Student: What are the target and the starting design?

Tutor: The target is a beta-ketoacyl synthase N-terminal domain-containing protein from Kribbella sandramycini: MIEVHDLIVLAEGRWPEPGDDVPPGVPGFIGSAFSPLAAAAAGRCLERTPEAAGATGIVLETAGDRDSATQVAELVAAGKRVGPLWFFQSVPNSIAGWIAARWDLRGPVVCVTDGGTDEAALLIGDGDADRVLIVQVEADQAFARIVTAGDEL

The starting design is a 92-residue minibinder: MKRYIRIISPELKEAIEFVIEIFKKAKEKTKNEFEKYFFSNNIYQLENKLKRGDEEKAELIKALLKKAKEEYKKGKESFLSIYKLVYALFFQ

Predicted structure:
Amino acid sequence: MIEVHDLIVLAEGRWPEPGDDVPPGVPGFIGSAFSPLAAAAAGRCLERTPEAAGATGIVLETAGDRDSATQVAELVAAGKRVGPLWFFQSVPNSIAGWIAARWDLRGPVVCVTDGGTDEAALLIGDGDADRVLIVQVEADQAFARIVTAGDEL
Amino acid sequence: MKRYIRIISPELKEAIEFVIEIFKKAKEKTKNEFEKYFFSNNIYQLENKLKRGDEEKAELIKALLKKAKEEYKKGKESFLSIYKLVYALFFQ
């Protein structure tokens, strides 16, 4: 088990940074800003990371994509059929998969409401990943860090 | 190298395998490239989760799986129960 304070941050990225506006859209993710924010912050972080590909996991730290989930719930309550694209973009692991495919990240995906650093440490300490991209997604911003083990205790 | 092999509960294993099978069939049927991508992505993540073996919410997963199987048997193409199952599988 690696303690949280033993993680090394390899790079960071956020959206917005000064001068930013609306994050770029992500094909197929049209229900909210959640996935575009996550992808924009992750992309910046990964562009700053020389060795991201491989055994890199993703931890999404978020309350979830409430706008997309609400839209799905409203359609269901109205008795309307909800296609697969609405379902998939409303579960947070879907954008993690998009990021993983784009950057060749082949580690596990986990979503948590808090404690994303602790979860990353567990994944690394258990040998499930060499590195973890932690993406914290909020209503109007996202922050990404890619971490690895420092010294084991 | 993985330090531990977690023991997956029978309920969690069954739920993951059920969703994988449905998504494989749905992927074969769709002509929509974004749907194919999302099905493939979820299949990949679920296969990794099956291999990793996670702490489970056995009672919740069992209940969600039962509802999903009932909807599937009725020929429903609604993914609502499957959506809830996927959410429970990935969100701690």
């Amino acid at each position: 088990m690696i303690e949280v304070h033993d993680l090394i941050v390899l790079a960071e990225g956020r959206w917005p940074e000064p001068g930013d506006d609306v994050p770029p859209g992500v094909p197929g993710f049209i229900g909210s800003a959640f996935s575009p924010l996550a992808a924009a912050a992750a992309g910046r972080c990964l562009e700053r990371t020389p060795e991201a590909a491989g055994a890199t996991g993703i931890v999404l730290e978020t309350a979830g994509d409430r706008d997309s989930a609400t839209q799905v719930a409203e359609l269901v309550a109205a008795g309307k059929r909800v296609g697969p694209l609405w379902f998939f973009q409303s579960v947070p692991n879907s954008i993690a998969g998009w990021i993983a495919a784009r950057w060749d990240l082949r580690g596990p995906v986990v979503c948590v409401t808090d404690g994303g650093t602790d979860e990353a440490a567990l994944l690394i300490g258990d040998g499930d990943a060499d590195r973890v991209l932690i993406v914290q997604v909020e209503a109007d911003q996202a922050f990404a860090r890619i971490v690895t083990a420092g010294d084991e205790l | 190298m993985k330090r531990y092999i977690r023991i997956i509960s029978p309920e969690l294993k069954e739920a993951i395998e059920f969703v994988i099978e449905i998504f494989k069939k749905a992927k074969e049927k769709t002509k929509n490239e974004f749907e194919k991508y999302f099905f493939s992505n979820n299949i990949y993540q679920l296969e990794n989760k099956l291999k990793r073996g996670d702490e489970e919410k056995a009672e919740l997963i069992k209940a969600l799986l039962k509802k999903a199987k009932e909807e599937y048997k009725k020929g429903k193409e609604s993914f609502l129960s499957i959506y809830k199952l996927v959410y429970a599988l990935f969100f701690q």

All structures and outcomes here are computed predictions, and real binding may differ.

Student: How does the binder sit?

Tutor: Its second and fourth helices lie against the target's hydrophobic Pro84, Leu85, Phe87 and Phe88, with polar contacts around Asn93. Its tail forms backbone hydrogen bonds with target Cys111, and its Arg6 and Arg52 make salt bridges to target Asp128.

Student: Does the binder variant with Phe38Ala and Phe79Tyr bind less well than the start?

Tutor: No, it is predicted to bind about as well. Binder Phe38 packs against target Gly28, Phe29, Leu85, Phe88 and Ser94, while alanine reaches only Phe88. Tyr79 merely grazes target Phe87, where Phe79 rests on it and Pro84. The contacts don't explain why these losses cost so little. The start remains the working design.

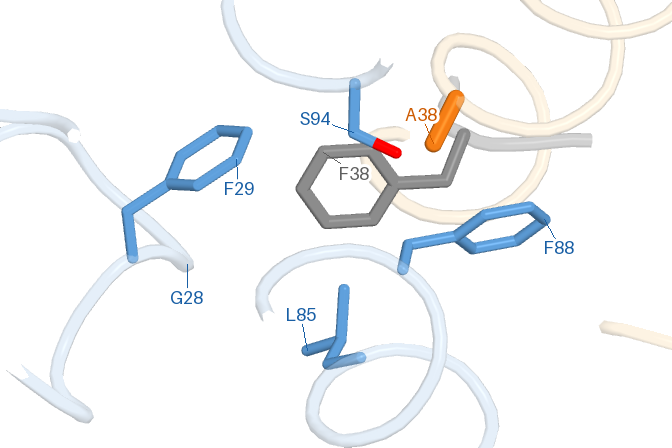
Phe38Ala near target Phe29, Leu85 and Phe88, with the old side chain gray, the new one orange and target residues blue. Throughout, dashed lines are the polar contacts of just the one model drawn; only those that persist from model to model count as bonds in the text.

Student: True or false: the Glu35Asn and Phe38Tyr variant would outperform the working design.

Tutor: False, it is predicted to underperform and is dropped. Binder Glu35 lies against target Pro84 and Leu85, but the variant has no reliable placement, so its contacts are unknown. Tyrosine's hydroxyl may suit the greasy pocket around Phe38 poorly, though either mutation could be responsible.

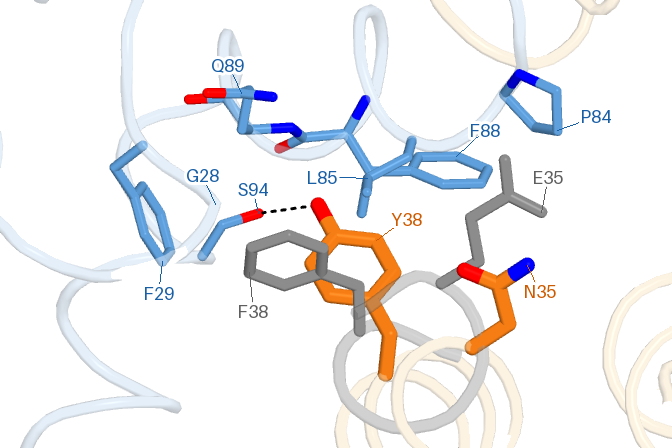
Phe38Tyr and Glu35Asn near target Phe29, Pro84, Leu85 and Phe88.

Student: Is Tyr44Phe with Phe91Leu a gain or a loss?

Tutor: Seemingly neither, by the prediction, so neither is kept. Without its hydroxyl, binder residue 44 trades a hydrogen bond to target Arg106's backbone for packing on that residue. Leu91 misses target Pro92 but still covers Cys111, Val112 and Thr113, which may be enough.

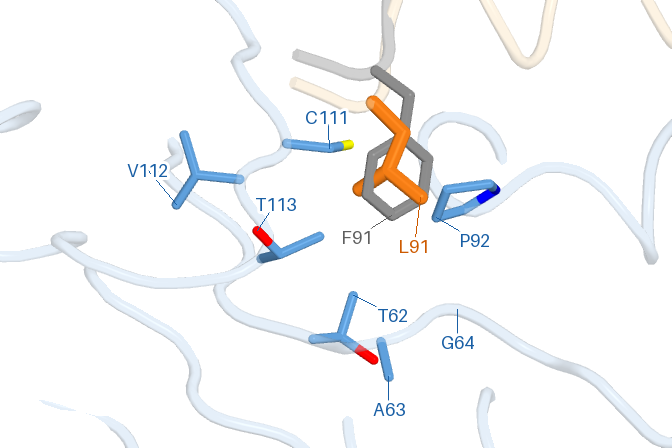
Phe91Leu beside target Pro92, Cys111, Val112 and Thr113.

Student: Do Asn42Ser and Phe79Trp improve binding?

Tutor: No, the computed effect is roughly neutral, and the working design stands. The shorter Ser42 loses the hydrogen bond to target Asn93 and the contact with Phe88. The larger Trp79 adds target Phe88 to Pro84 and Phe87, so gains and losses may cancel.

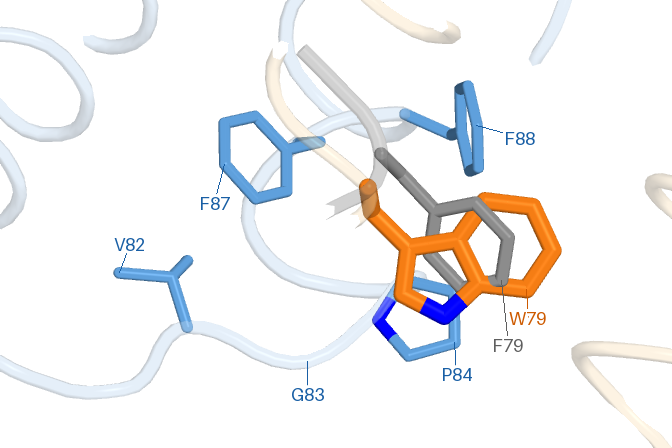
Phe79Trp beside target Pro84, Phe87 and Phe88.

Student: Does the Lys2His and Phe34His variant bind less well?

Tutor: No, it is expected to do about as well, and nothing is carried forward. Binder residue 2 goes from no lasting contact to brushing target Asp126 and Gly127. His34 loses target Leu85 but retains Pro27 and Gly28, suggesting that another flat ring can serve against this loop.

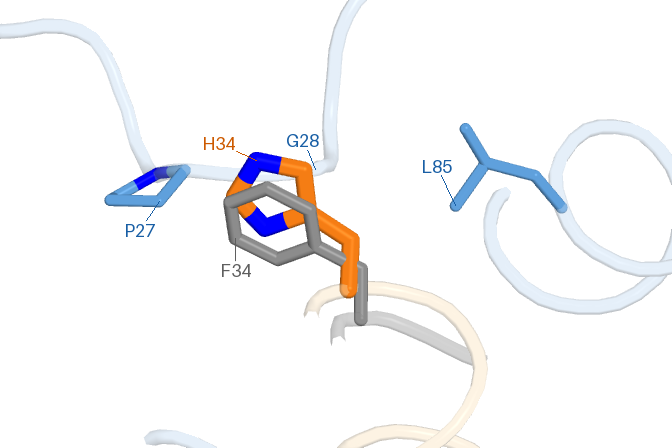
Phe34His beside target Pro27, Gly28 and Leu85.

Student: True or false: Tyr4His with Tyr83Gln would outperform the working design.

Tutor: True, in the prediction, and this becomes the working design. Binder Tyr83 packs on target Phe87, Ser90 and Val91. Gln83 keeps Phe87 and hydrogen-bonds to Ser90, its amide suiting that hydroxyl. Residue 4 just gives up a faint touch on target Asp126. Gln83 looks the likelier cause, but it isn't isolated.

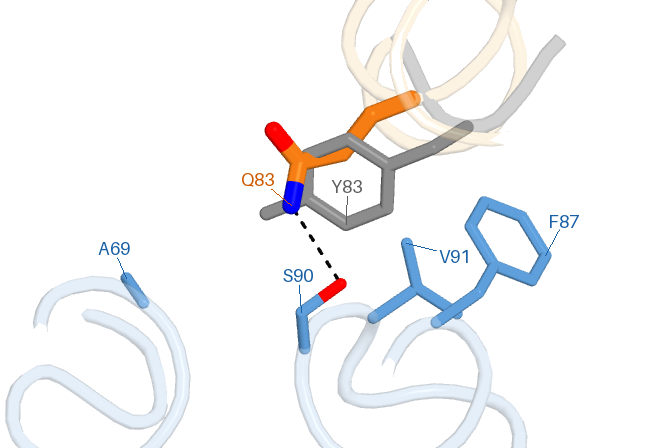
Tyr83Gln beside target Phe87, Ser90 and Val91.

Student: Would you call Asn48Ala with Phe91Leu a gain or a loss?

Tutor: A predicted loss, so it is discarded. Leu91 keeps the same target partners as Phe91. Ala48 loses asparagine's light touch on target Arg106 and Gly107, and binder Asn41, Tyr44 and Gln45 lose hydrogen bonds to the target. Since Leu91 is tolerated earlier, I suspect Ala48 unsettles this polar stretch.

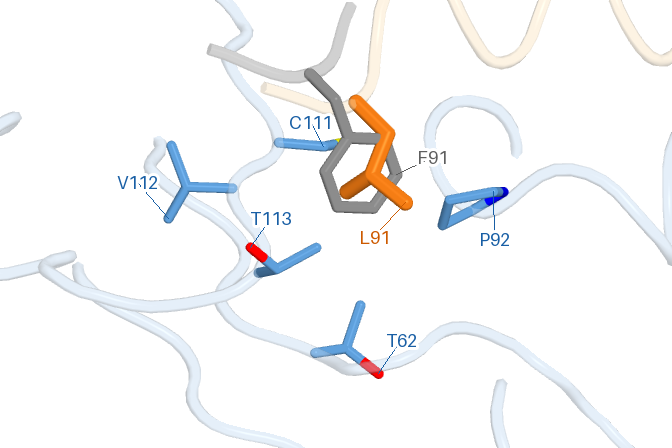
Phe91Leu against target Pro92, Cys111, Val112 and Thr113.

Student: Does Asn42Ala with Glu77Arg improve binding?

Tutor: No, predicted binding is far worse, and both are dropped. Ala42 loses target Phe88 and the hydrogen bond to Asn93. Binder residue 77 has no stable contact in either the working design or the variant. Ser42 loses that same bond without harm, so the bond alone can't explain this. Removing all polarity at 42, or reversing the charge at 77, may matter.

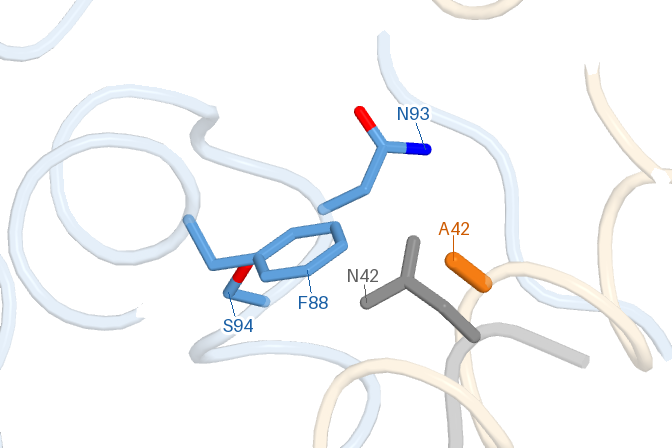
Asn42Ala near target Phe88, Asn93 and Ser94.

Student: Does the His4Arg and Phe38Met variant bind less well?

Tutor: No, it is predicted to bind better and becomes the working design. Binder Arg4 reaches target Met1, where histidine has no firm contact. Met38 keeps target Phe29, Phe88 and Trp98 and exchanges Leu85 for Ser94. Flexible methionine may fit among those rings more comfortably, though Arg4 could contribute too.

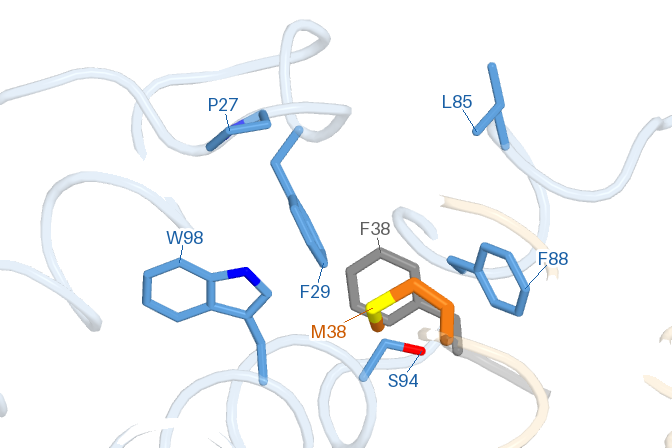
Phe38Met among target Phe29, Leu85, Phe88, Ser94 and Trp98.

Student: True or false: Tyr44Phe with Gln92Arg would outperform the working design.

Tutor: True, it is expected to, and both are carried forward. Binder residue 44 now packs on target Arg106 with either side chain. Arg92 retains glutamine's packing on target Val110 and Val112 and its backbone bond to Cys111, then adds a salt bridge to Glu119. That charge pairing is the plausible source, especially as Phe44 appears earlier in a neutral variant.

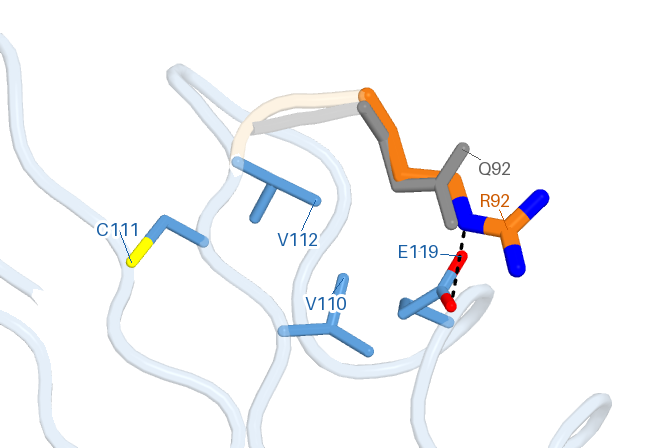
Gln92Arg beside target Val110, Cys111, Val112 and Glu119.

Student: Is Phe34Asp with Gln45Ala a gain or a loss?

Tutor: The prediction suggests a loss, so the working design stays. Asp34 loses target Phe29 and puts a charge beside nonpolar Pro27 and Leu85. Ala45 cannot make glutamine's hydrogen bonds to the backbone and side chain of target Asn93, and only skims Val109. Either could hurt.

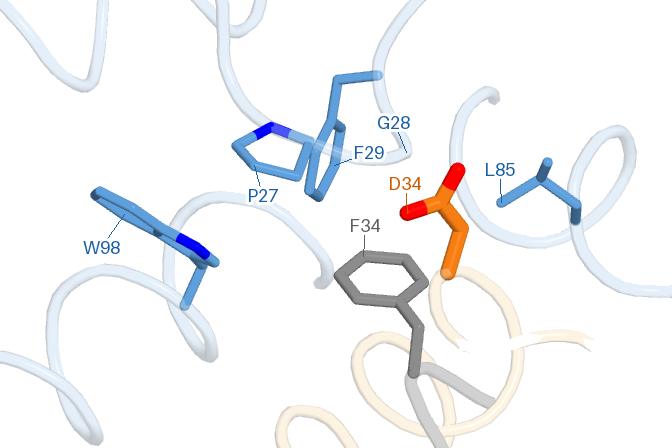
Phe34Asp near target Pro27, Gly28, Phe29 and Leu85.

Student: Do Glu35Leu and Asn42Ser improve binding?

Tutor: No, they are computed to be roughly neutral and aren't kept. Binder Leu35 extends glutamate's contact with target Pro84 to Leu85 and Phe88, a natural hydrophobic match. Ser42 again gives up the bond to target Asn93, perhaps offsetting that.

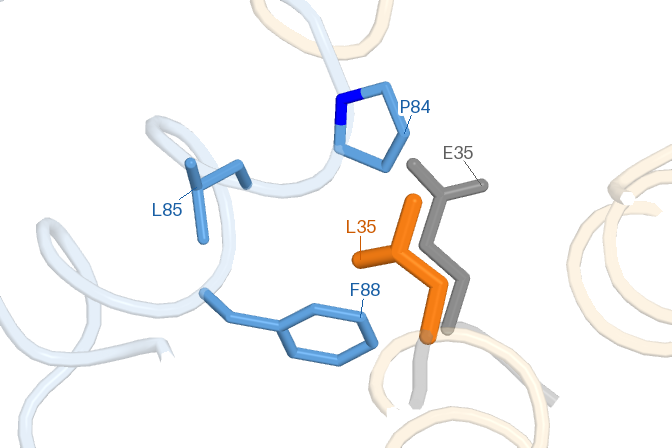
Glu35Leu beside target Pro84, Leu85 and Phe88.

Student: Does the Phe34Asp and Arg52Phe variant bind less well?

Tutor: Yes, less well as modelled, so it is set aside. Asp34 keeps only target Leu85, losing Pro27, Gly28 and Phe29. Phe52 still packs on target Pro108 and Asp128 but cannot form arginine's salt bridge. Both Asp34 variants fare worse, which points toward that charge without isolating it.

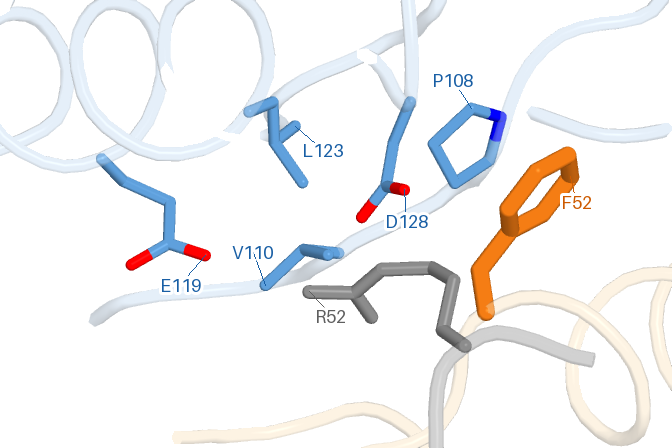
Arg52Phe near target Pro108, Val110 and Asp128.

Student: True or false: Asp54Val with Tyr87Asp would outperform the working design.

Tutor: False, the prediction is about a tie, and the working design holds. Binder residue 54 stays clear of the target either way. Asp87 only brushes target Ser90, Val91 and Pro92, whereas tyrosine packs on Pro92. That ring may be dispensable, or a new hydrogen bond from binder Lys49 to target Val109's backbone may compensate.

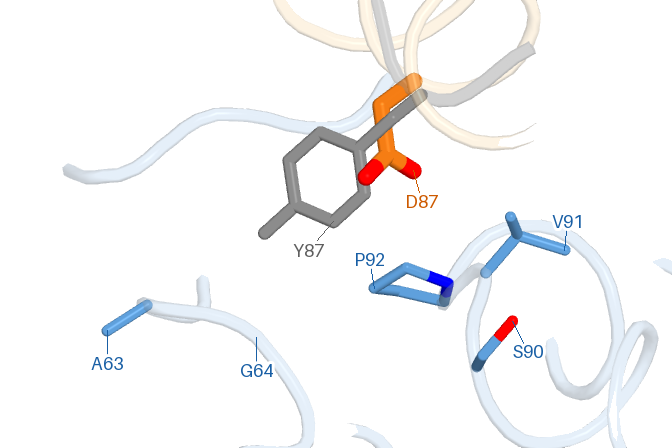
Tyr87Asp near target Ser90, Val91 and Pro92.

Student: Is Leu80Tyr with Phe91Ser a gain or a loss?

Tutor: A predicted wash, so neither is adopted. Binder Tyr80 adds target Val72 to leucine's Val76 and Val82. Little Ser91 gives up the ring's packing from target Pro92 and Cys111 through Thr113, just grazing Cys111, and binder Arg52 loses its salt bridge. The added packing may balance these losses.

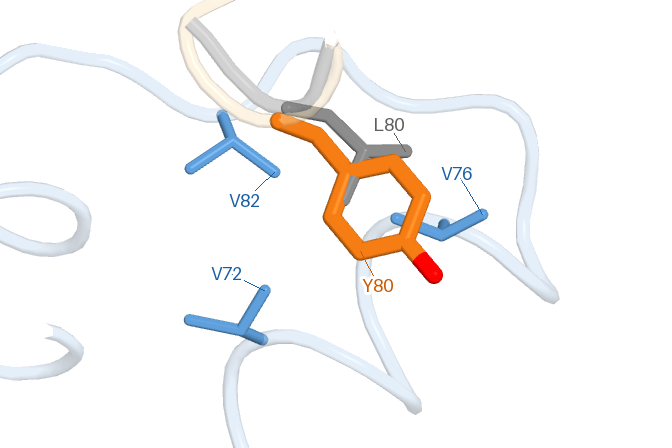
Leu80Tyr beside target Val72, Val76 and Val82.

Student: Which design comes out best overall?

Tutor: The one carrying Tyr4Arg, Phe38Met, Tyr44Phe, Tyr83Gln and Gln92Arg: MKRRIRIISPELKEAIEFVIEIFKKAKEKTKNEFEKYMFSNNIFQLENKLKRGDEEKAELIKALLKKAKEEYKKGKESFLSIQKLVYALFFR

It is predicted to bind far better than the start, with a confidently modelled interface.

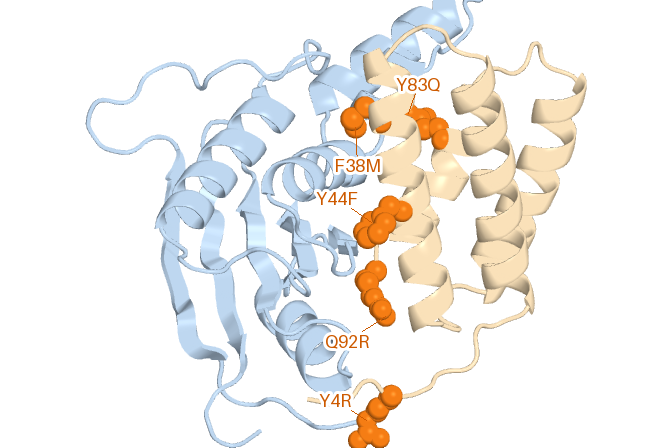
The final complex, with the target pale blue, the binder pale orange and side chains that differ from the start as orange spheres.

Student: What does this target want from a binder?

Tutor: The predictions favor hydrophobic packing bordered by matched polar groups, though paired mutations leave individual credit uncertain. On the binder, they favor an uncharged ring at 34 against the target's Pro27 loop, methionine at 38 among target Phe29, Phe88 and Trp98, and aromatics at 39 and 79 over target Pro84.

Amides suit binder positions 42 and 45 at target Asn93, 48 at the Arg106 backbone and 83 at Ser90. Arginine suits 92, opposite target Glu119, and appears at 4, 6 and 52 near target Asp126 and Asp128. The tail keeps its backbone bonds to target Cys111, while binder positions 87 and 91 seem more forgiving.

The predictions argue against aspartate at binder position 34, alanine at 42, 45 or 48, and the pairings of Asn35 with Tyr38 and Ala42 with Arg77. Extra hydrophobic contact does not reliably bring a predicted gain.